Side chains at the interface of an antibody Fv and a nucleotidyltransferase domain

The target is a polymerase beta nucleotidyltransferase domain-containing protein from Pseudomonadota, and the binder is an antibody Fv, a paired heavy and light variable domain.

Target sequence: MNIEDMKNAVAKWAVTEPIIRKAYVFGSRVRGTHKPNSDLDVAVEIYTLLGDENPLTTWICEAQRLKASIAGIVPMIIDLYWYGGAIETPCVHAGLQDGNIMVFDAEAALPT

Starting binder: VH: QVQLKQSDAELVKPGASVKISCKASGYTFTDGKMHWVKQKPEQGLDWIGYIDPGNGNTKYNEKFKDKVTLTADKSSSTASMHLNSLTSEDSAVYFCKRYHSGKVYWGQGTTLTVSS VL: DILMTQSHKFMSTSVGDRVSITCKASQDIDYQVAWYQQKPGRSPKVLIYSARLLYTGVPDRFTGSGSGTDFTLTISNVQSEDLTDYFCQQYYNDPETFGVGTKLELK

Structure prediction before any mutation:
Amino acid sequence: MNIEDMKNAVAKWAVTEPIIRKAYVFGSRVRGTHKPNSDLDVAVEIYTLLGDENPLTTWICEAQRLKASIAGIVPMIIDLYWYGGAIETPCVHAGLQDGNIMVFDAEAALPT
Amino acid sequence: QVQLKQSDAELVKPGASVKISCKASGYTFTDGKMHWVKQKPEQGLDWIGYIDPGNGNTKYNEKFKDKVTLTADKSSSTASMHLNSLTSEDSAVYFCKRYHSGKVYWGQGTTLTVSS
Amino acid sequence: DILMTQSHKFMSTSVGDRVSITCKASQDIDYQVAWYQQKPGRSPKVLIYSARLLYTGVPDRFTGSGSGTDFTLTISNVQSEDLTDYFCQQYYNDPETFGVGTKLELK
């Protein structure tokens, strides 16, 4: 599966999940340093569900469902991460800064 | 099916106290906080606070902290709001509500009338 | 406390029209806004949450937009049952706070 097929598969998944605000592929497969059997690193920004205090609370409750959902659509082993910015998720932030491709943006289609 | 059934309307005199109840069914009562909201005609809604029935923790809007006490009874799956030292300003419809998995469930409301 | 301001207390419209109701937060609240419909004597009903997400069972003629401080509820193809009260709510910080509402009336 090439990088373009991976991008399209993750974007297709993200469309099915209303909670996803933005999605990125990153890590060794984006940098071209991967092994043939490397996982695909995917980061997501999410909306805060009604009644949750912040996106972290929503992620804690929804992460396992989201991981199952992407595994059912994307035919690869996925490492799925929540991205909450540089302060909340500094390791994911550093990974994204090393190279990423944004594959989905729920706001790109919204009327102003 | 989640349901929140509130106690009947109350007519009370100034200076009295009242207890408004909210009986939960269709879910595990200790899973999540029970919130309370006050609605006066033409003045909109005010959030009163919540109680977490799992641990008894409460949080109050500063506006109501001296007026309201929230309790929860696990054995009856009932959250209660006690209002003290009633005045005409306490006349309103009071709602309980809970959040779960991005959904919100409202009680039917309890009308409190404080009449001198 | 975060103030939620709805600038129009009343709005006039006709069945079949498109109407937009606005809500402004006194600070950046990201997307943590819900929109409610309330009919007289009834409990509030959620239409939109997270500024843009359609609540389960709500017709898709209701849409939400905005982020940060400025939020909009849009009703396309207004129906007679839509002629009622609408208010926004922030859930970014406690205390939760609500707009005072906009009443949608027949022109």

The prefixes H: and L: mark the binder's heavy and light chains; residues called "target" belong to the other partner. Numbering simply counts along each chain as shown. Structures and outcomes alike are computed, not measured: the binding effects are plausible, but they remain predictions.

The chemical problem is a mixed surface. Target Leu49 and Leu50 form a greasy patch beside target Tyr47 and Thr48, with positive target Arg21 on one side and negative target Glu53 on the other. A binder has to cover the leucines and also answer the charges. In the starting model, H:Lys33 pairs with target Glu53 and L:Asp30 with target Arg21, while H:Tyr99 and L:Tyr49 lie against the leucines. Each mutant below is built on the working design, the best one so far, and is judged against it.

1. For L:tyrosine 91 to glycine, the model expects binding to rise. This residue sits in CDR-L3, where the tyrosine packs against target Leu49 and Leu50 and its side chain hydrogen-bonds to the backbone of target Thr48. Glycine keeps none of this, though L:Tyr55 now reaches target Leu50. Perhaps the bulky ring is dispensable here, but the contacts alone don't explain the gain. The mutant becomes the working design.

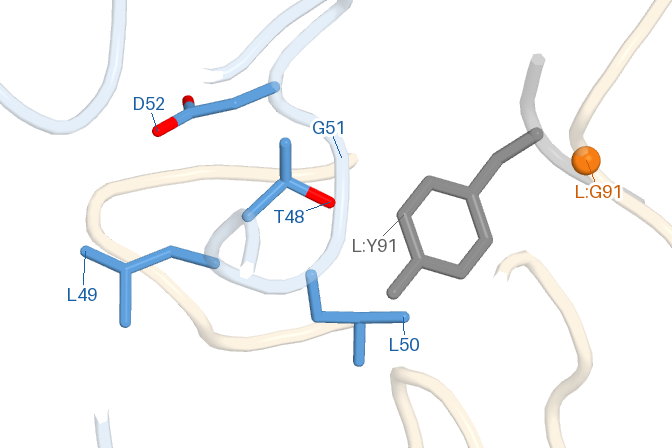
Close-up of L:tyrosine 91 to glycine, with the old side chain gray, the new one orange, and target Thr48, Leu49, Leu50, Gly51 and Asp52 blue. Only one of the repeated predictions is pictured each time, with dashes for its possible hydrogen bonds; the discussion ignores those that don't recur across predictions.

2. H:serine 101 to lysine, H:valine 104 to alanine and L:alanine 51 to leucine, applied together, yield a tighter predicted binder of the target. The first two lie in CDR-H3, the third in CDR-L2. H:Lys101 finds no steady partner, and H:Ala104 only grazes target Leu50, where valine packed. L:Leu51 gains packing on target Glu107. Other light-chain contacts disappear, so the contact changes don't account for the improvement, and no single change can claim it. All three carry forward.

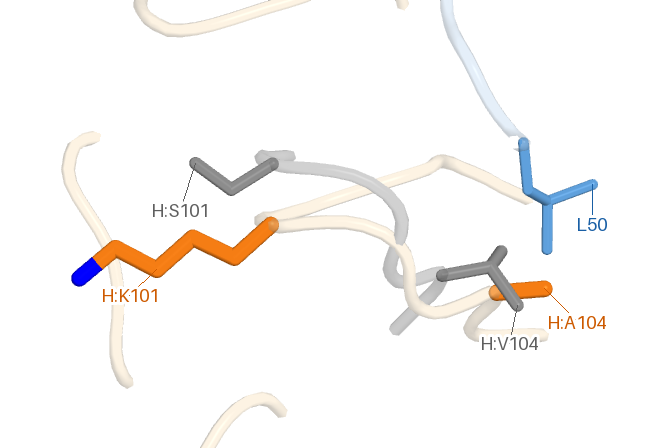
Close-up of H:valine 104 to alanine and H:serine 101 to lysine, with target Leu50.

3. With H:glycine 102 changed to threonine, predicted affinity for the target worsens. In CDR-H3, the glycine lightly touches target Leu50; threonine packs on target Leu49 instead. An added contact therefore accompanies a poorer prediction, and the contacts don't say why. The working design keeps its glycine.

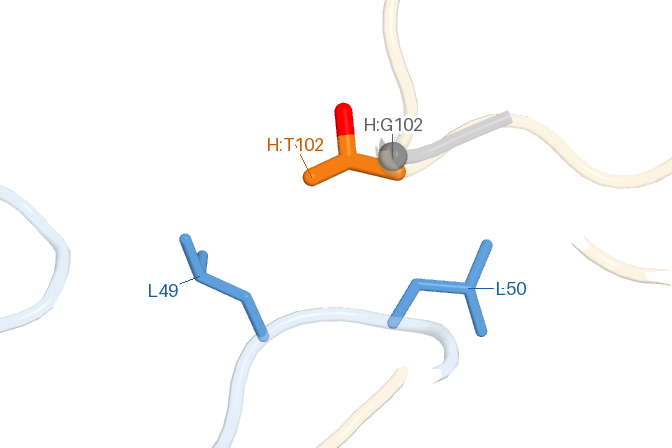
Close-up of H:glycine 102 to threonine, with target Leu49 and Leu50.

4. L:tyrosine 31 to leucine, set against the working design, underperforms it by a large predicted margin. This CDR-L1 tyrosine packs on target Arg21 and Tyr47 and hydrogen-bonds to target Thr48. Leucine still packs on target Tyr47 and adds target Glu107, but loses the other two partners, while L:Leu51 lets go of target Glu107. A likely reason is that leucine has no polar group to replace the tyrosine's hydroxyl. The change is dropped.

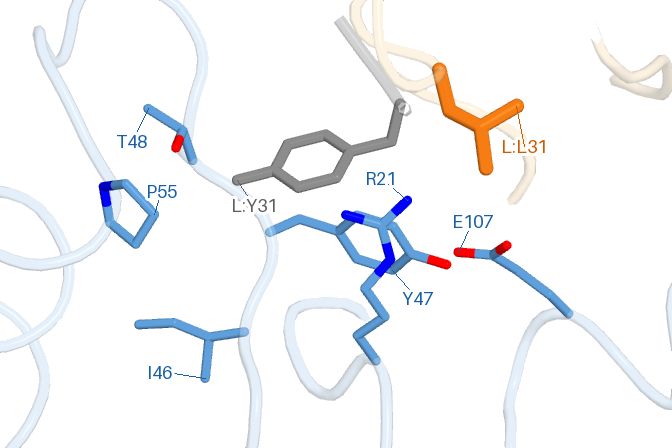
Close-up of L:tyrosine 31 to leucine, with target Arg21, Ile46, Tyr47, Thr48, Pro55 and Glu107.

5. The mutant combining H:tyrosine 99 to histidine, L:serine 50 to alanine and L:leucine 51 to tyrosine is predicted to bind the target far less tightly than the working design. Before the changes, H:Tyr99 covers target Leu50 and Gly51, L:Ser50 packs on target Tyr47 and hydrogen-bonds to the backbone of target Thr48, and L:Leu51 packs on target Glu107. The new complex can't be modelled reliably, so its contacts can't be read. Alanine cannot make the serine's side-chain hydrogen bond, which may contribute, but the three effects aren't separated. The working design stands.

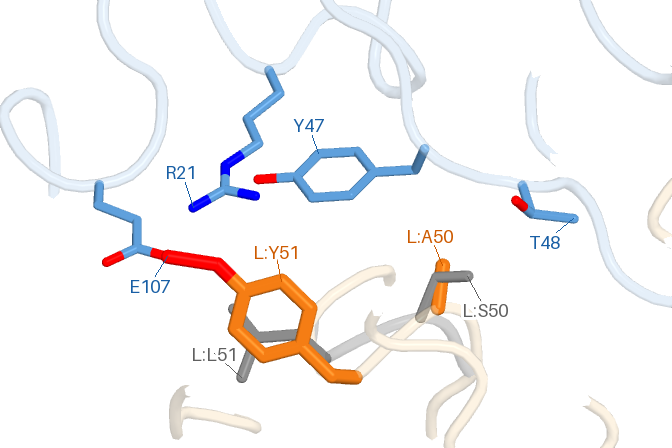
Close-up of L:leucine 51 to tyrosine and L:serine 50 to alanine, with target Arg21, Tyr47, Thr48 and Glu107.

6. With H:tyrosine 99 to phenylalanine, L:tyrosine 49 to methionine and L:leucine 53 to isoleucine in place, predicted binding drops far below that of the working design. H:Tyr99 and framework residue L:Tyr49 both cover the leucine patch, and L:Leu53 in CDR-L2 packs on target Pro18 and Tyr47. The model finds no dependable placement for the mutant. All three replacements are greasy, so hydrophobicity alone is probably not enough across these positions; which change costs most is unknown. None is kept.

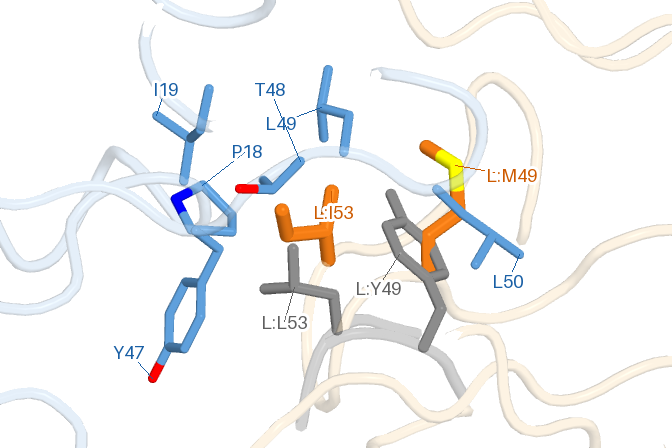
Close-up of L:leucine 53 to isoleucine and L:tyrosine 49 to methionine, with target Pro18, Ile19, Tyr47, Thr48, Leu49 and Leu50.

7. For L:leucine 54 to arginine together with L:aspartate 94 to tyrosine, the model expects binding to rise. Neither original residue, one in CDR-L2 and the other in CDR-L3, has a steady target contact. Afterwards L:Arg54 still has none, and L:Tyr94 just reaches target Glu53. Removing a negative charge near that glutamate may help, but so faint a contact hardly explains the gain, and the pair isn't separated. Both changes join the working design.

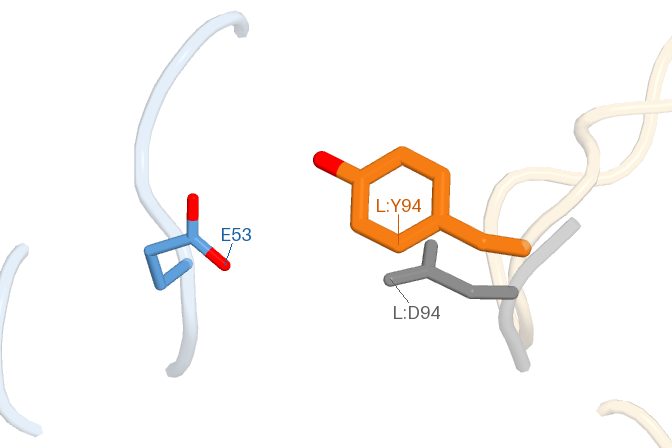
Close-up of L:aspartate 94 to tyrosine, with target Glu53.

8. H:lysine 101 to serine, L:leucine 51 to alanine and L:tyrosine 94 to aspartate, applied together, yield a much looser predicted binder. Each restores the starting residue. In the working design, the backbone of H:Lys101 now hydrogen-bonds to the backbone of target Leu50, L:Leu51 packs on target Glu107, and L:Tyr94 grazes target Glu53. The mutant's pose is too uncertain to show what replaces them. Losing the leucine's greasy bulk may matter, but the blame can't be divided. The working design is unchanged.

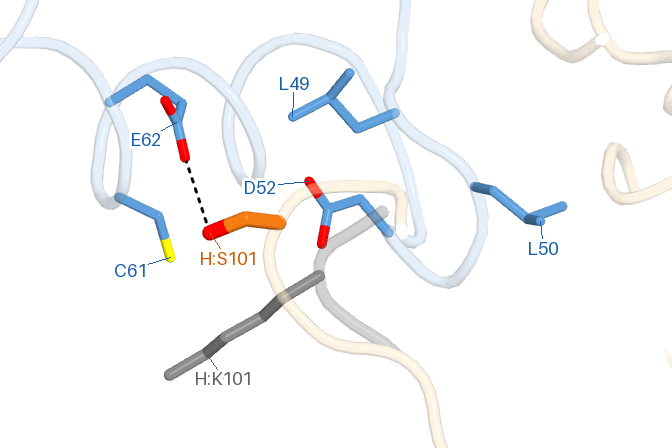
Close-up of H:lysine 101 to serine, with target Leu49, Leu50, Asp52, Cys61 and Glu62.

9. With H:tyrosine 99 to isoleucine and L:tyrosine 31 to aspartate, predicted affinity for the target worsens sharply. The first tyrosine packs on target Leu50; the second holds target Arg21, Tyr47 and Thr48. No trustworthy arrangement emerges for the mutant. Both changes remove an aromatic ring, a plausible shared cause, though their contributions remain tangled. Both tyrosines stay.

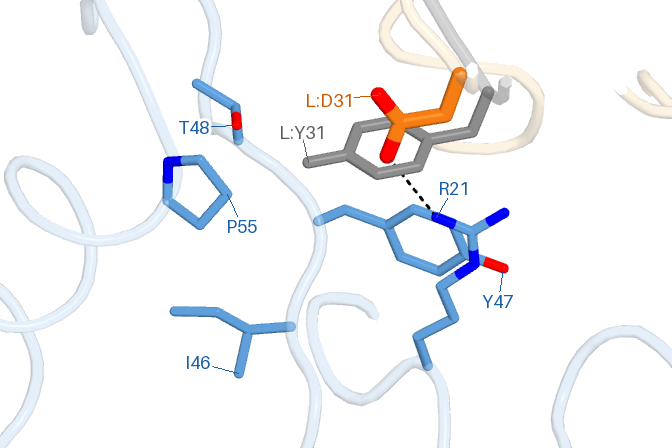
Close-up of L:tyrosine 31 to aspartate, with target Arg21, Ile46, Tyr47, Thr48 and Pro55.

10. L:tyrosine 49 to tryptophan, tested against the working design, falls far short of it in the prediction. Tryptophan still packs on target Leu49 and Leu50, and even adds a side-chain hydrogen bond to the backbone of target Thr48. Elsewhere, H:Lys101 and H:Gly102 lose their backbone-to-backbone hydrogen bonds with target Leu50, and L:Tyr31 loses its bond to target Thr48. The larger ring system may disturb its neighbors. The tyrosine is retained.

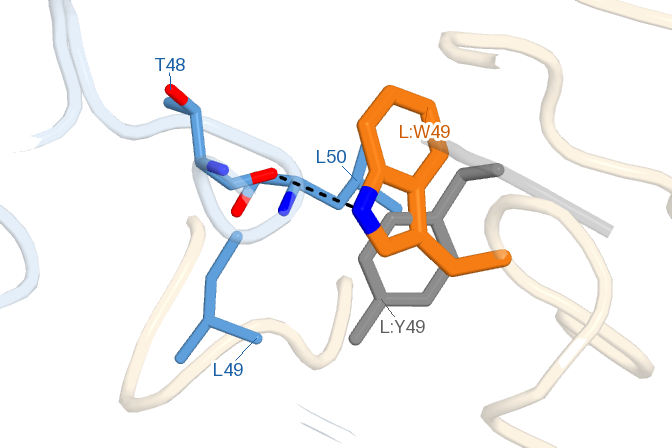
Close-up of L:tyrosine 49 to tryptophan, with target Thr48, Leu49 and Leu50.

11. The mutant with H:lysine 33 to tyrosine and L:serine 50 to leucine is predicted to bind the target far less tightly than the working design. H:Lys33, in CDR-H1, forms a salt bridge with target Glu53; L:Ser50 packs on target Tyr47 and bonds to the backbone of target Thr48. Neither replacement has a position firm enough to interpret. Tyrosine lacks lysine's positive charge and leucine lacks serine's hydroxyl, so both polar links are probably lost, in unknown proportion. The working design carries on.

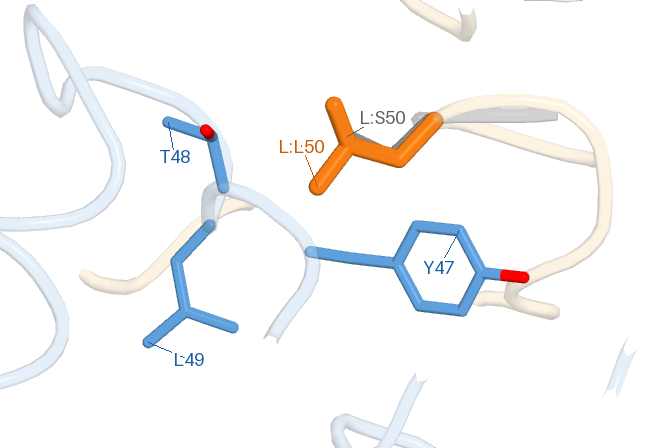
Close-up of L:serine 50 to leucine, laid onto the earlier design's pose, with target Tyr47, Thr48 and Leu49.

12. Once H:lysine 103 to isoleucine, L:aspartate 30 to tyrosine and L:serine 50 to glutamine are combined, binding is expected to decrease greatly relative to the working design. H:Lys103 merely brushes target Leu50, whereas L:Asp30 forms a salt bridge with target Arg21 and L:Ser50 contacts target Tyr47 and Thr48. The new interface is unresolved. Tyrosine cannot supply aspartate's negative charge, a likely cost, but not one isolated here. All three changes are discarded.

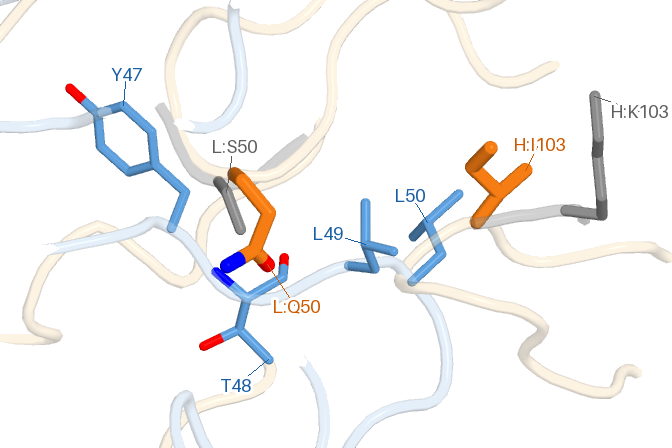
Close-up of L:serine 50 to glutamine and H:lysine 103 to isoleucine, laid onto the earlier design's pose, with target Tyr47, Thr48, Leu49 and Leu50.

13. For L:tyrosine 31 to glycine, the model expects binding to fall steeply. This single change strips away the side chain that packs on target Arg21 and Tyr47 and bonds to target Thr48. The resulting pose is not reliable, but the likely reason is simple: glycine has neither ring nor hydroxyl. The tyrosine remains.

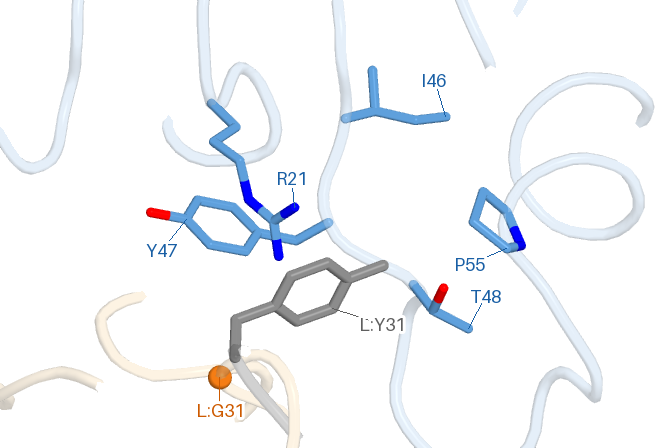
Close-up of L:tyrosine 31 to glycine, with target Arg21, Ile46, Tyr47, Thr48 and Pro55.

14. H:glycine 102 to histidine, applied to the working design, yields a tighter predicted binder of the target. The glycine's backbone hydrogen bond with target Leu50 goes, as does that of H:Lys101. In exchange, histidine packs on target Leu49 and hydrogen-bonds to target Asp52, H:Tyr99 regains target Gly51, and L:Leu53 reaches target Ile19. Histidine probably helps by being both aromatic and polar; threonine here gained only the packing. This mutant is the new working design.

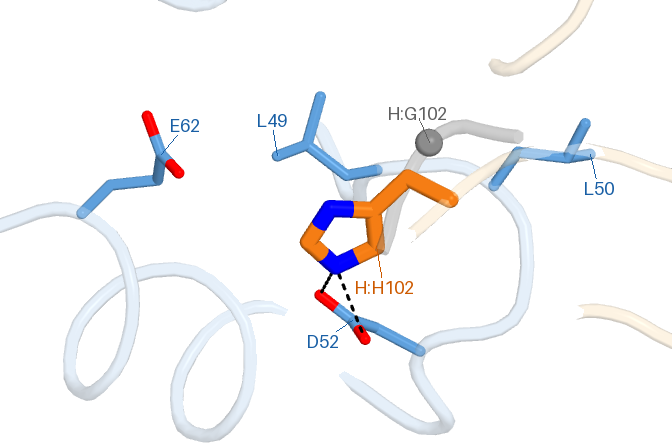
Close-up of H:glycine 102 to histidine, with target Leu49, Leu50, Asp52 and Glu62.

15. With L:tyrosine 31 to aspartate, L:tyrosine 55 to phenylalanine and L:tyrosine 94 to asparagine, predicted affinity for the target worsens greatly. L:Tyr31 holds its usual three partners, L:Tyr55 packs on target Leu50, and L:Tyr94 barely meets target Glu53. The mutant gives no readable interface. Losing the ring at L:31 is a reasonable suspect, since leucine and glycine each fail there alone, but the other two changes may add to the damage. The working design holds.

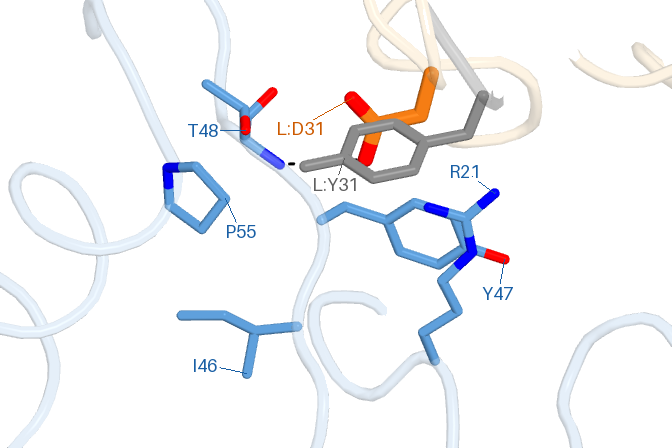
Close-up of L:tyrosine 31 to aspartate, with target Arg21, Ile46, Tyr47, Thr48 and Pro55.

16. L:aspartate 30 to glutamate, L:tyrosine 49 to aspartate and L:tyrosine 55 to isoleucine, set together against the working design, underperform it by a wide predicted margin. Glutamate preserves the charge that pairs with target Arg21, but L:Tyr49 and L:Tyr55 both pack on the leucine patch. No contacts can be assigned with confidence afterwards. A charged aspartate facing leucines is a probable liability, though the combination hides each share. Nothing is carried forward.

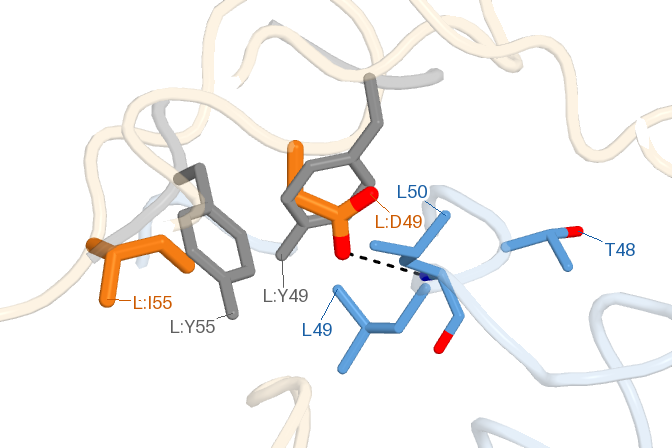
Close-up of L:tyrosine 49 to aspartate and L:tyrosine 55 to isoleucine, with target Thr48, Leu49 and Leu50.

17. The mutant with H:tyrosine 99 to lysine and L:arginine 52 to histidine is predicted to bind the target far less tightly than the working design. H:Lys99 still packs on target Leu50 and Gly51. L:His52 keeps target Tyr47, adding a hydrogen bond, but loses target Ala106, and L:Ser50 no longer packs on target Tyr47. These modest shifts don't explain so large a drop; lysine's charge may suit the greasy patch poorly. Both changes are rejected.

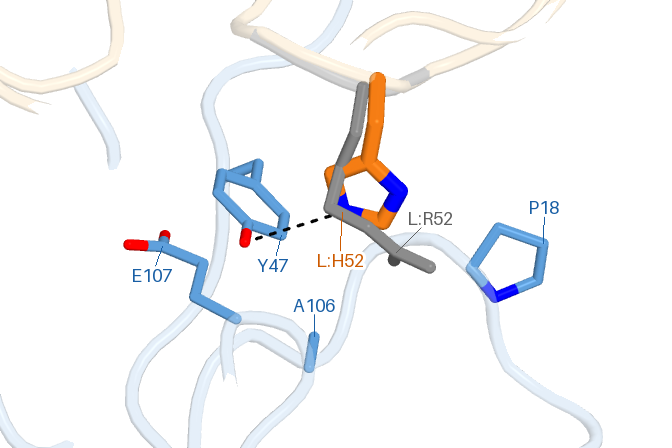
Close-up of L:arginine 52 to histidine, with target Pro18, Tyr47, Ala106 and Glu107.

The best design overall is therefore the mutant with H:histidine 102. It is predicted to bind far better than the starting binder, and its modelled interface is confident. It differs from the start by H:Lys101, H:His102, H:Ala104, L:Leu51, L:Arg54, L:Gly91 and L:Tyr94.

Final binder: VH: QVQLKQSDAELVKPGASVKISCKASGYTFTDGKMHWVKQKPEQGLDWIGYIDPGNGNTKYNEKFKDKVTLTADKSSSTASMHLNSLTSEDSAVYFCKRYHKHKAYWGQGTTLTVSS VL: DILMTQSHKFMSTSVGDRVSITCKASQDIDYQVAWYQQKPGRSPKVLIYSLRLRYTGVPDRFTGSGSGTDFTLTISNVQSEDLTDYFCQQGYNYPETFGVGTKLELK

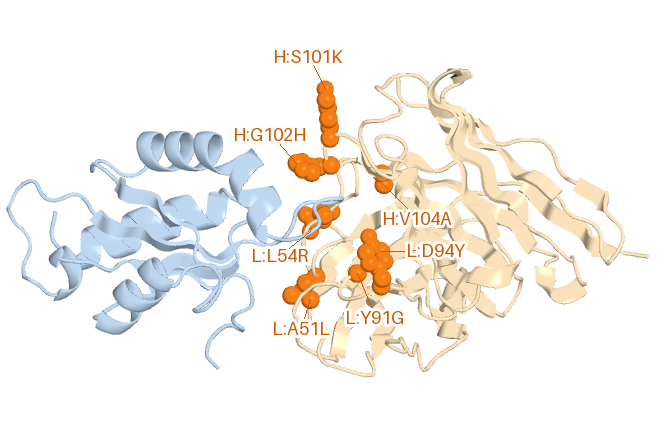
The whole final complex, with the target pale blue, the binder pale orange, and the side chains that differ from the start shown as orange spheres.

What this target wants from a binder

The predictions favor aromatic cover over the leucine patch, framed by matched charges. The clearest lesson is L:31, where tyrosine is preferred: leucine and glycine each fail alone. L:49 also favors tyrosine, since tryptophan alone fails despite keeping its packing. H:99 looks similar, as histidine, phenylalanine, isoleucine and lysine all appear in failed mutants, but always alongside other changes.

At H:102, a side chain that is both aromatic and polar, histidine, is favored over glycine, and threonine is not. L:50 seems to want something small with a hydroxyl; alanine, leucine and glutamine all accompany losses, though never alone. Keeping a positive charge at H:33 for target Glu53 and a negative one at L:30 for target Arg21 is sensible, but neither is tested by itself.

The predictions advise against stripping the tyrosines, placing charge against target Leu49 and Leu50, or judging a change by its contact alone: L:Tyr91 had good contacts and proved dispensable, while tryptophan at L:49 gained one and still lost.